A lysine on a helix of the target, the SIS domain-containing protein from Catenibacterium, stood out at this site: the starting nanobody's CDR1 backbone hydrogen-bonded to it, and a CDR2 tyrosine lay against it.

Target sequence: MEHIKSNDYLDRLKKAADLIKGADSFQILGLGVCRDIAKYTARRFCRAGFYCYGIDDVNYPILEVPEGTHSVILIIYNDFYQKVIFDQINRYKSKNYTIIMISLAHIGKFSQLCDLTIYASNGIMKVGQVESGVPMLYTLEKLTDEVIK

Starting nanobody: EVQLLESGGGLVQPGGSLRLSCAASGRTSSLLSMGWFRQAPGKGREFVATIKLYSDSTYYGDSVKGRFTISRDNSKNTAYLQMNSLRAEDTAVYYCAAPRYPSTPIDSEEGYHYWGQGTQVTVSS

The predicted pose of the binder on its target:
């Protein structure tokens, strides 16, 4: 199991940032608790002058961009809503989006569908009996810093 | 614009091993996968293997599955093809390839835009 603070983790974050900086369209998707994290992150990007659409409704049509543009979707995943996440990945792949996933959980079959994967932690961190969003927030803030710098 | 440069080809006896390297240069910031095709004399290009550099997925053609292993070193923008248990039928020019777009067919040459010049692998007793 790769260590989350390894050179591989940092290299993947830098690659993700390069893809986002080169994108003509950048969106972020999370479900459940990850929805709130995704919207918070999208707002942080926008406040820094880097437009990011935080997806509210998975049933809305995917935003079309002109031919020859580069589109990126960042999916943040915590082992919940697997069916919906799977369906959304396939919808975005059909539109030639680059698929980046940051996960609190083992990605499994999603690795075949994603272009870039990053584990936010080596395991589930808990505060009391409740799963923590801190590892995901930490990773997203490091990613934001790489994009902005 | 991505440039691909293969190395590591040569002459080997049946049952032997070779390791091919493909170094990528140029605009590699959008590079997300690298693969190998091969072309024997008088034949079309055959899919050998592809790796998604940042999701760790690997794909192999049926004729090489179990004998060949594709890997990568992202710090060097390089993919490797370890070829074990080589057979006379593996004799071919091996081409490194990379797609321009992320949703490219992985086992068809139509999905690959950037190509190296090729390196000769000859398996002969």
């Amino acid at each position: 199991m790769e260590h989350i603070k390894s050179n591989d983790y940092l290299d993947r974050l830098k690659k993700a940032a390069d893809l986002i900086k080169g994108a003509d369209s950048f969106q972020i998707l999370g479900l459940g608790v990850c929805r709130d994290i995704a919207k918070y992150t999208a707002r942080r990007f926008c406040r820094a002058g880097f437009y990011c659409y935080g997806i509210d409704d998975v049933n809305y049509p995917i935003l079309e961009v002109p031919e020859g543009t580069h589109s990126v979707i960042l999916i943040i995943y915590n082992d919940f809503y697997q069916k919906v996440i799977f369906d959304q990945i396939n919808r975005y792949k059909s539109k030639n989006y680059t698929i980046i996933m940051i996960s609190l959980a083992h990605i499994g079959k999603f690795s075949q569908l994603c272009d870039l994967t990053i584990y936010a932690s080596n395991g589930i961190m808990k505060v009391g009996q409740v799963e923590s969003g801190v590892p995901m927030l930490y990773t997203l803030e490091k990613l934001t810093d790489e994009v902005i710098k | 614009e991505v440039q691909l440069l293969e190395s590591g080809g040569g002459l080997v006896q049946p049952g032997g091993s070779l390791r091919l390297s493909c170094a990528a240069s140029g605009r590699t910031s959008s590079l997300l996968s690298m693969g190998w095709f091969r072309q024997a004399p008088g034949k079309g290009r055959e899919f050998v293997a592809t790796i998604k550099l940042y999701s760790d997925s690997t794909y192999y053609g049926d004729s090489v599955k179990g004998r060949f292993t594709i890997s990568r070193d992202n710090s060097k923008n390089t993919a490797y093809l370890q070829m074990n248990s080589l057979r006379a039928e593996d004799t071919a020019v091996y081409y490194c390839a990379a797609p321009r777009y992320p949703s490219t067919p992985i086992d068809s040459e139509e999905g690959y835009h950037y190509w190296g010049q090729g390196t000769q692998v000859t398996v002969s007793s």

That lysine was K15. CDR2 also met target R12 and the stretch from S111 to T117, while CDR3 reached K93 and T98. Numbering is sequential along each chain, with no antibody scheme. All structures and outcomes here were model predictions, untested by experiment.

The first mutant changed Y to Q at position 59 in CDR2, where the tyrosine had hydrogen-bonded to the backbone of target Q112. According to the prediction, it bound about as well as the parent sequence, which was retained. Q59 made no stable contact and binder S57 lost its backbone partners, but binder K52 gained a bond to the target C114 backbone, perhaps compensating.

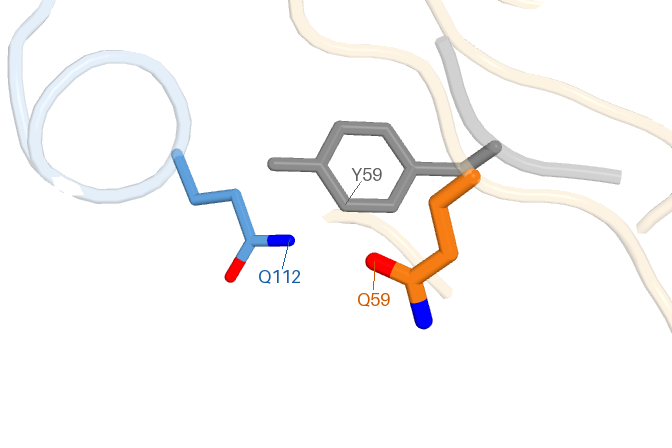
Y to Q at position 59 near Q112, with the old side chain gray, the new one orange and target residues blue. The close-ups each come from a single predicted structure, whose polar contacts are dashed; the text follows the consensus of the predictions, so the two can differ.

Y to W at position 54 replaced the CDR2 tyrosine that packed against target K15 and L116 and bonded through its backbone to R12 and T117. The modelled interface was better, and this mutant became the parent sequence. W54 kept that packing and extended it to D11 and R12, although binder T28 lost its bond to K15. The larger ring probably covered more of the helix, including the nonpolar stems of its charged side chains.

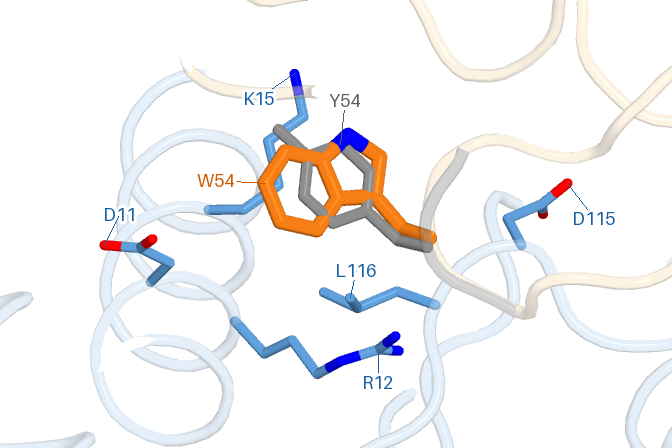
Y to W at position 54, with target D11, R12, K15, D115 and L116.

S to K at position 57 altered a CDR2 serine that hydrogen-bonded to target S111 and the Q112 backbone. The predicted grip was far looser, and the substitution was dropped. K57 merely rested against Q112, and binder Y59 also lost its bond there. A long lysine probably could not replace a hydroxyl held so close to the target chain.

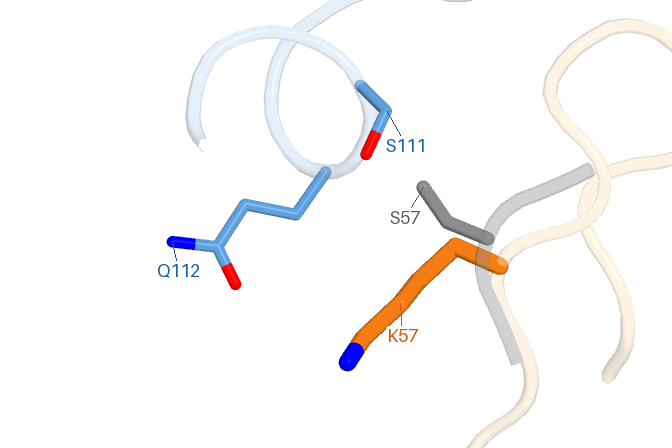
S to K at position 57, with target S111 and Q112.

One mutant combined K to M at position 52 with S to R at position 55, both in CDR2. K52 had bonded to the target Q112 backbone, close to the like charge of K93, and S55 to the backbones of S111 and C114. Computed binding was far lower, so the parent sequence stayed. The model could not place this mutant reliably, and the effects of the two substitutions could not be separated.

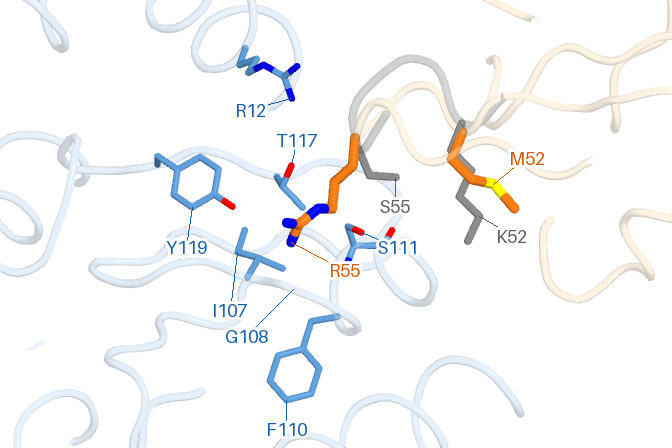
K to M at position 52 and S to R at position 55, overlaid on the parent's pose, with target residues including R12, S111 and T117.

K to L at position 52 then removed, on its own, the amine that bonded to the target Q112 backbone. The model showed a large loss in affinity, and the mutant was set aside. Again no dependable pose emerged. The lysine's hydrogen bond apparently mattered more than any repulsion from target K93.

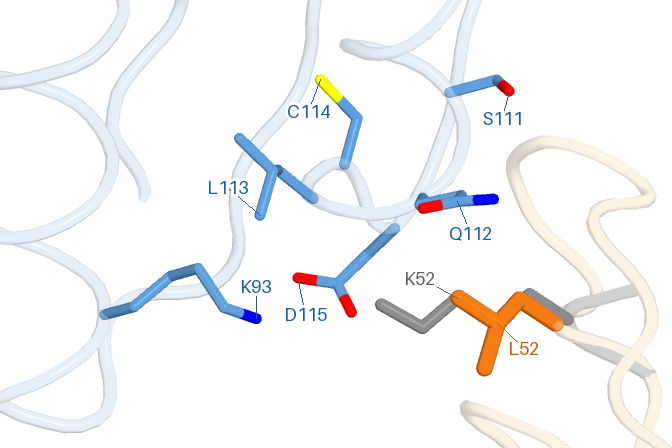
K to L at position 52, overlaid on the parent's pose, with target K93 and S111 to D115.

L to I at position 31 in CDR1 came together with Y to K at position 101 in CDR3. L31 had only grazed target K15, and Y101 had no lasting contact. This mutant was predicted to bind better than the parent sequence, and both substitutions were carried forward. Neither new residue touched the target consistently, so the contacts did not explain the gain, and neither could be credited alone.

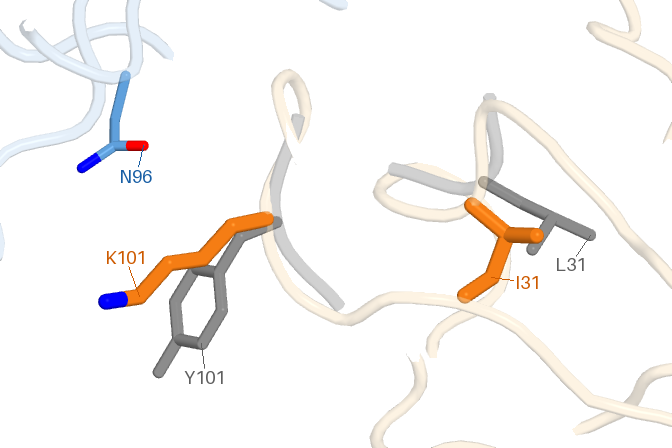
L to I at position 31 and Y to K at position 101, with target N96.

R to S at position 27 replaced a CDR1 arginine that had no regular partner on the target. The computed interface was about equal to that of the parent sequence, which remained in place. S27 also stayed out of contact, consistent with a peripheral position, though binder P102 now packed against target N96.

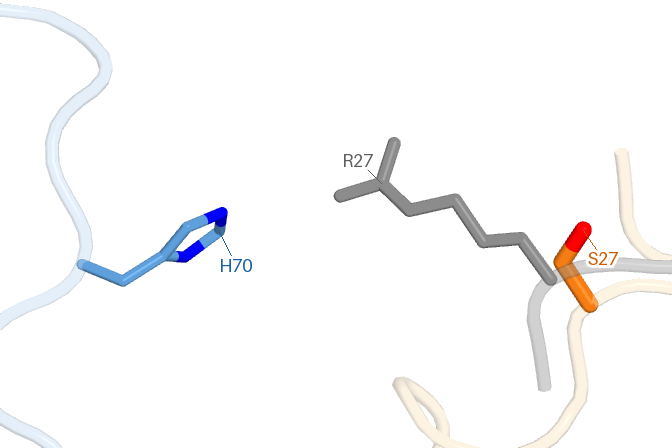
R to S at position 27, with target H70.

Another mutant paired S to Q at position 55 with K to G at position 101. The serine had bonded to the target S111 and C114 backbones, while the lysine had no persistent contact. The modelled hold on the target was far looser, and neither substitution was kept. Q55 preserved those bonds and touched T117, but binder K52 and Y59 lost their bonds to Q112. The longer glutamine may have displaced CDR2, or the glycine may have loosened CDR3.

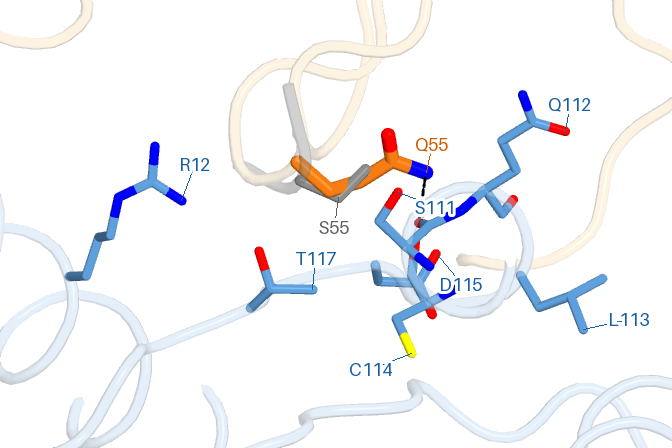
S to Q at position 55, with target R12, S111 to D115 and T117.

K to N at position 52 was joined by W to F at position 54. The lysine had bonded to the target Q112 backbone, and the tryptophan had covered D11, R12, K15 and L116. Predicted binding fell sharply, leaving the parent sequence unchanged. No trustworthy pose was found, as with the other replacements of K52, so the phenylalanine's own effect remained unknown.

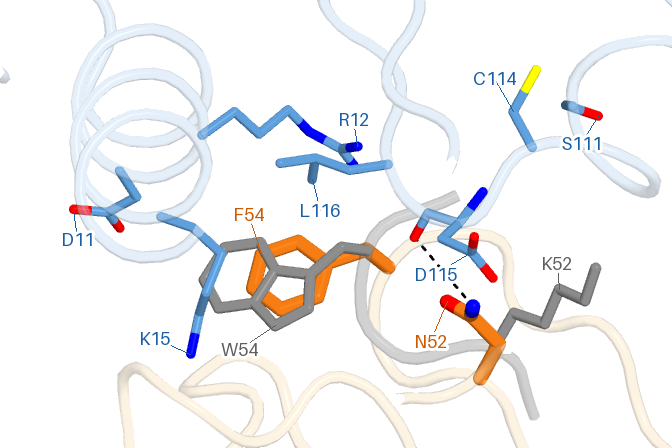
K to N at position 52 and W to F at position 54, with target residues including R12, K15, C114 and L116.

W to Y at position 54 restored the original residue in place of the ring spanning target D11, R12, K15 and L116. A loss in affinity was predicted, and W54 stayed. The tyrosine kept its backbone bonds and binder T28 regained K15, but the packing on D11 and R12 disappeared, which suggested that this extra coverage was the tryptophan's advantage.

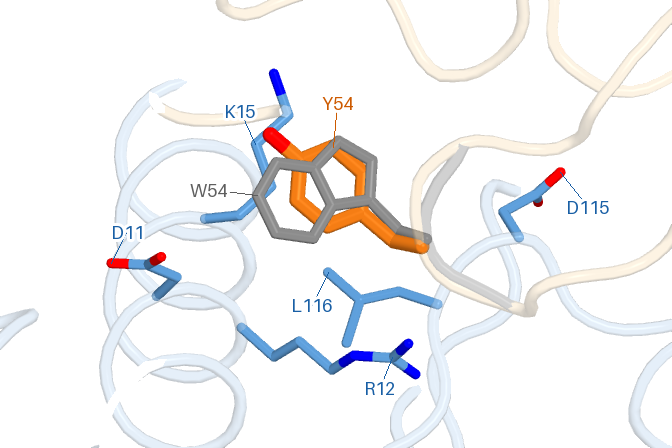
W to Y at position 54, with target D11, R12, K15, D115 and L116.

L to K at position 32 changed a CDR1 leucine that packed against target L19 and D115. By the model's estimate, the mutant bound far worse than the parent sequence and was discarded. Its pose was too uncertain to interpret. A charge was probably a poor match for the nonpolar L19, even with an aspartate nearby.

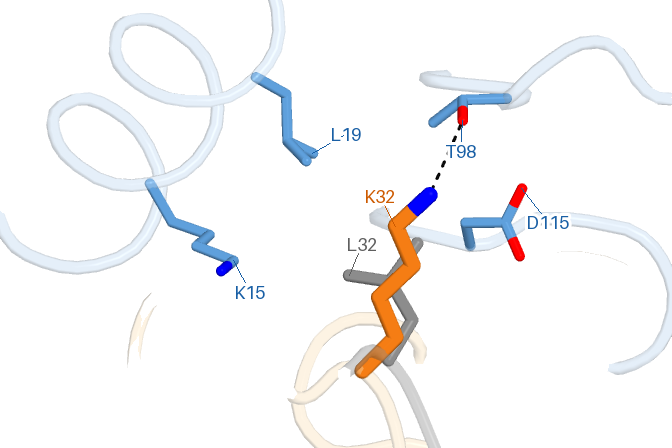
L to K at position 32, with target K15, L19, T98 and D115.

S to E at position 55 altered only the serine bonded to the target S111 and C114 backbones. The predicted interface was much poorer, and the serine was retained. E55 touched S111 without making either bond, and binder Y59 lost its bond to Q112. Glutamate cannot donate hydrogen bonds to backbone carbonyls and, like the arginine and glutamine tried here, may have been too long.

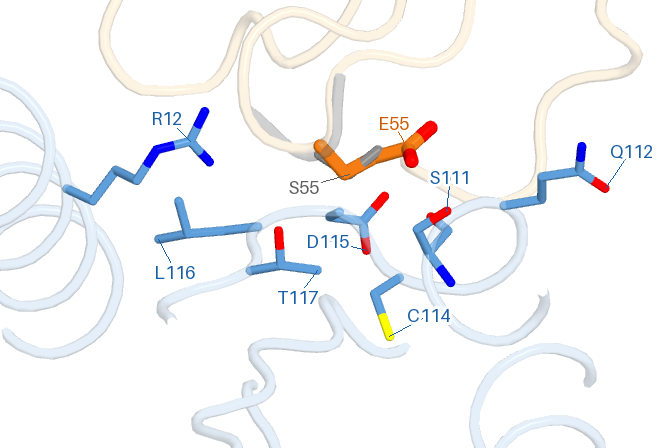
S to E at position 55, with target residues including R12, S111, Q112 and C114.

Y to W at position 59 exchanged the tyrosine bonded to the target Q112 backbone for a larger aromatic. The computed grip was tighter, and this mutant became the parent sequence. W59 packed against Q112 instead, and binder K52 added a bond to the C114 backbone. That bond had also appeared with Q59 without a predicted benefit, so the broad ring's packing was the likelier cause.

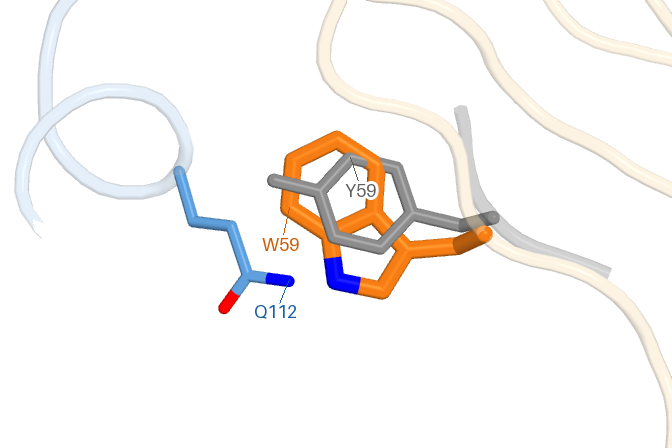
Y to W at position 59, with target Q112.

W to Y at position 54 was tried again, now alongside W59, removing the tryptophan that lay across target D11, R12, K15 and L116. Modelled binding was lower, and the parent sequence was kept. Y54 added a backbone bond to T117 but again gave up packing on D11 and R12, supporting the earlier interpretation.

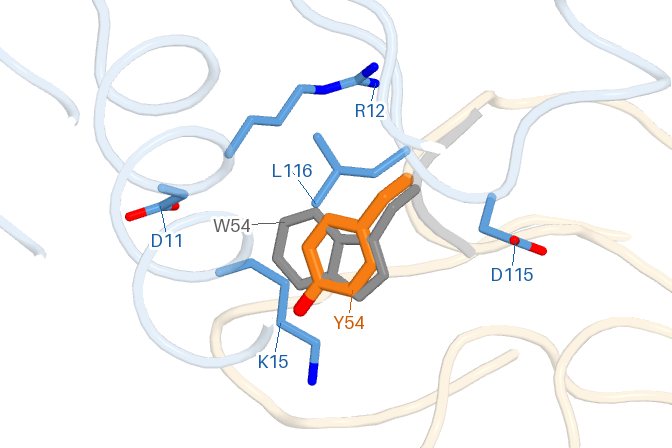
W to Y at position 54 in the W59 background, with target D11, R12, K15, D115 and L116.

L to D at position 32 put an acid in place of the leucine against target L19 and D115. The prediction was a large loss in affinity, and L32 remained. D32 formed a salt bridge with target K15, as did binder framework R72 with target D8. However, the leucine's packing vanished, along with the bonds from binder S29 to K15 and from K52 to Q112 and C114. Since both charges had fared badly here, nonpolar contact seemed to matter more than ion pairing.

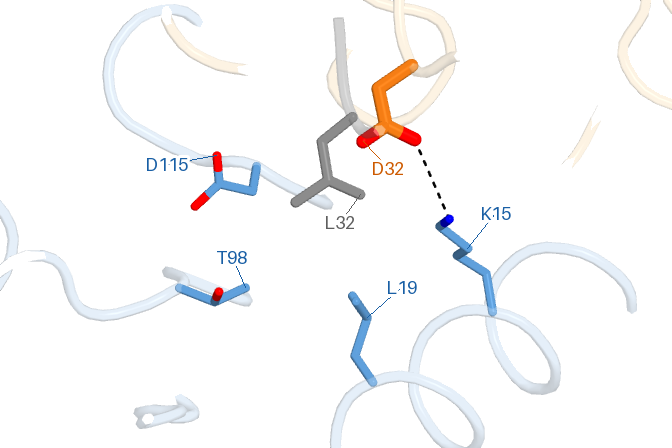
L to D at position 32, with target K15, L19, T98 and D115.

The best design carried L to I at position 31, Y to W at positions 54 and 59, and Y to K at position 101. It was predicted to bind far better than the starting nanobody, with a confidently modelled interface.

Final sequence: EVQLLESGGGLVQPGGSLRLSCAASGRTSSILSMGWFRQAPGKGREFVATIKLWSDSTWYGDSVKGRFTISRDNSKNTAYLQMNSLRAEDTAVYYCAAPRKPSTPIDSEEGYHYWGQGTQVTVSS

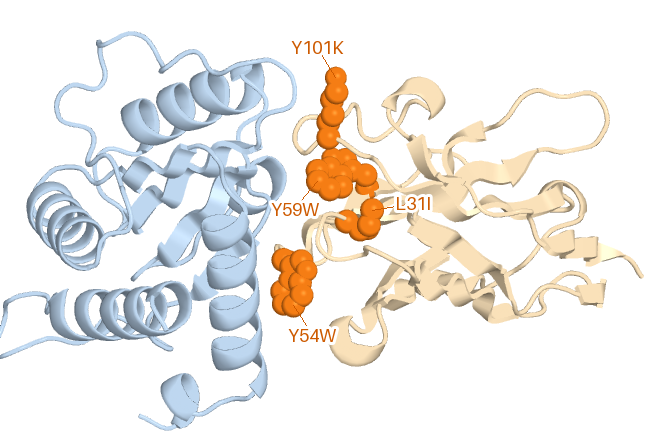
The final complex, with the target pale blue, the binder pale orange and side chains that differ from the start as orange spheres.

Overall, the predictions favored an interface carried mainly by CDR2. They preferred tryptophan at binder position 54, across target D11, R12, K15 and L116, and at position 59, against Q112. The exposed target backbone from S111 to C114 suited hydrogen-bond donors of the right length: lysine at 52 and small serines at 55 and 57. In CDR1, a nonpolar leucine at 32 suited target L19. I31 and K101 were favored as a pair for unclear reasons, and position 27 tolerated serine. Binder D56, salt-bridged to R12, and P102 and S103, near target K93 to T98, made contacts but were never varied. The predictions argued against replacing K52, putting long side chains at 55 or 57, returning to tyrosine at 54, or placing either charge at 32.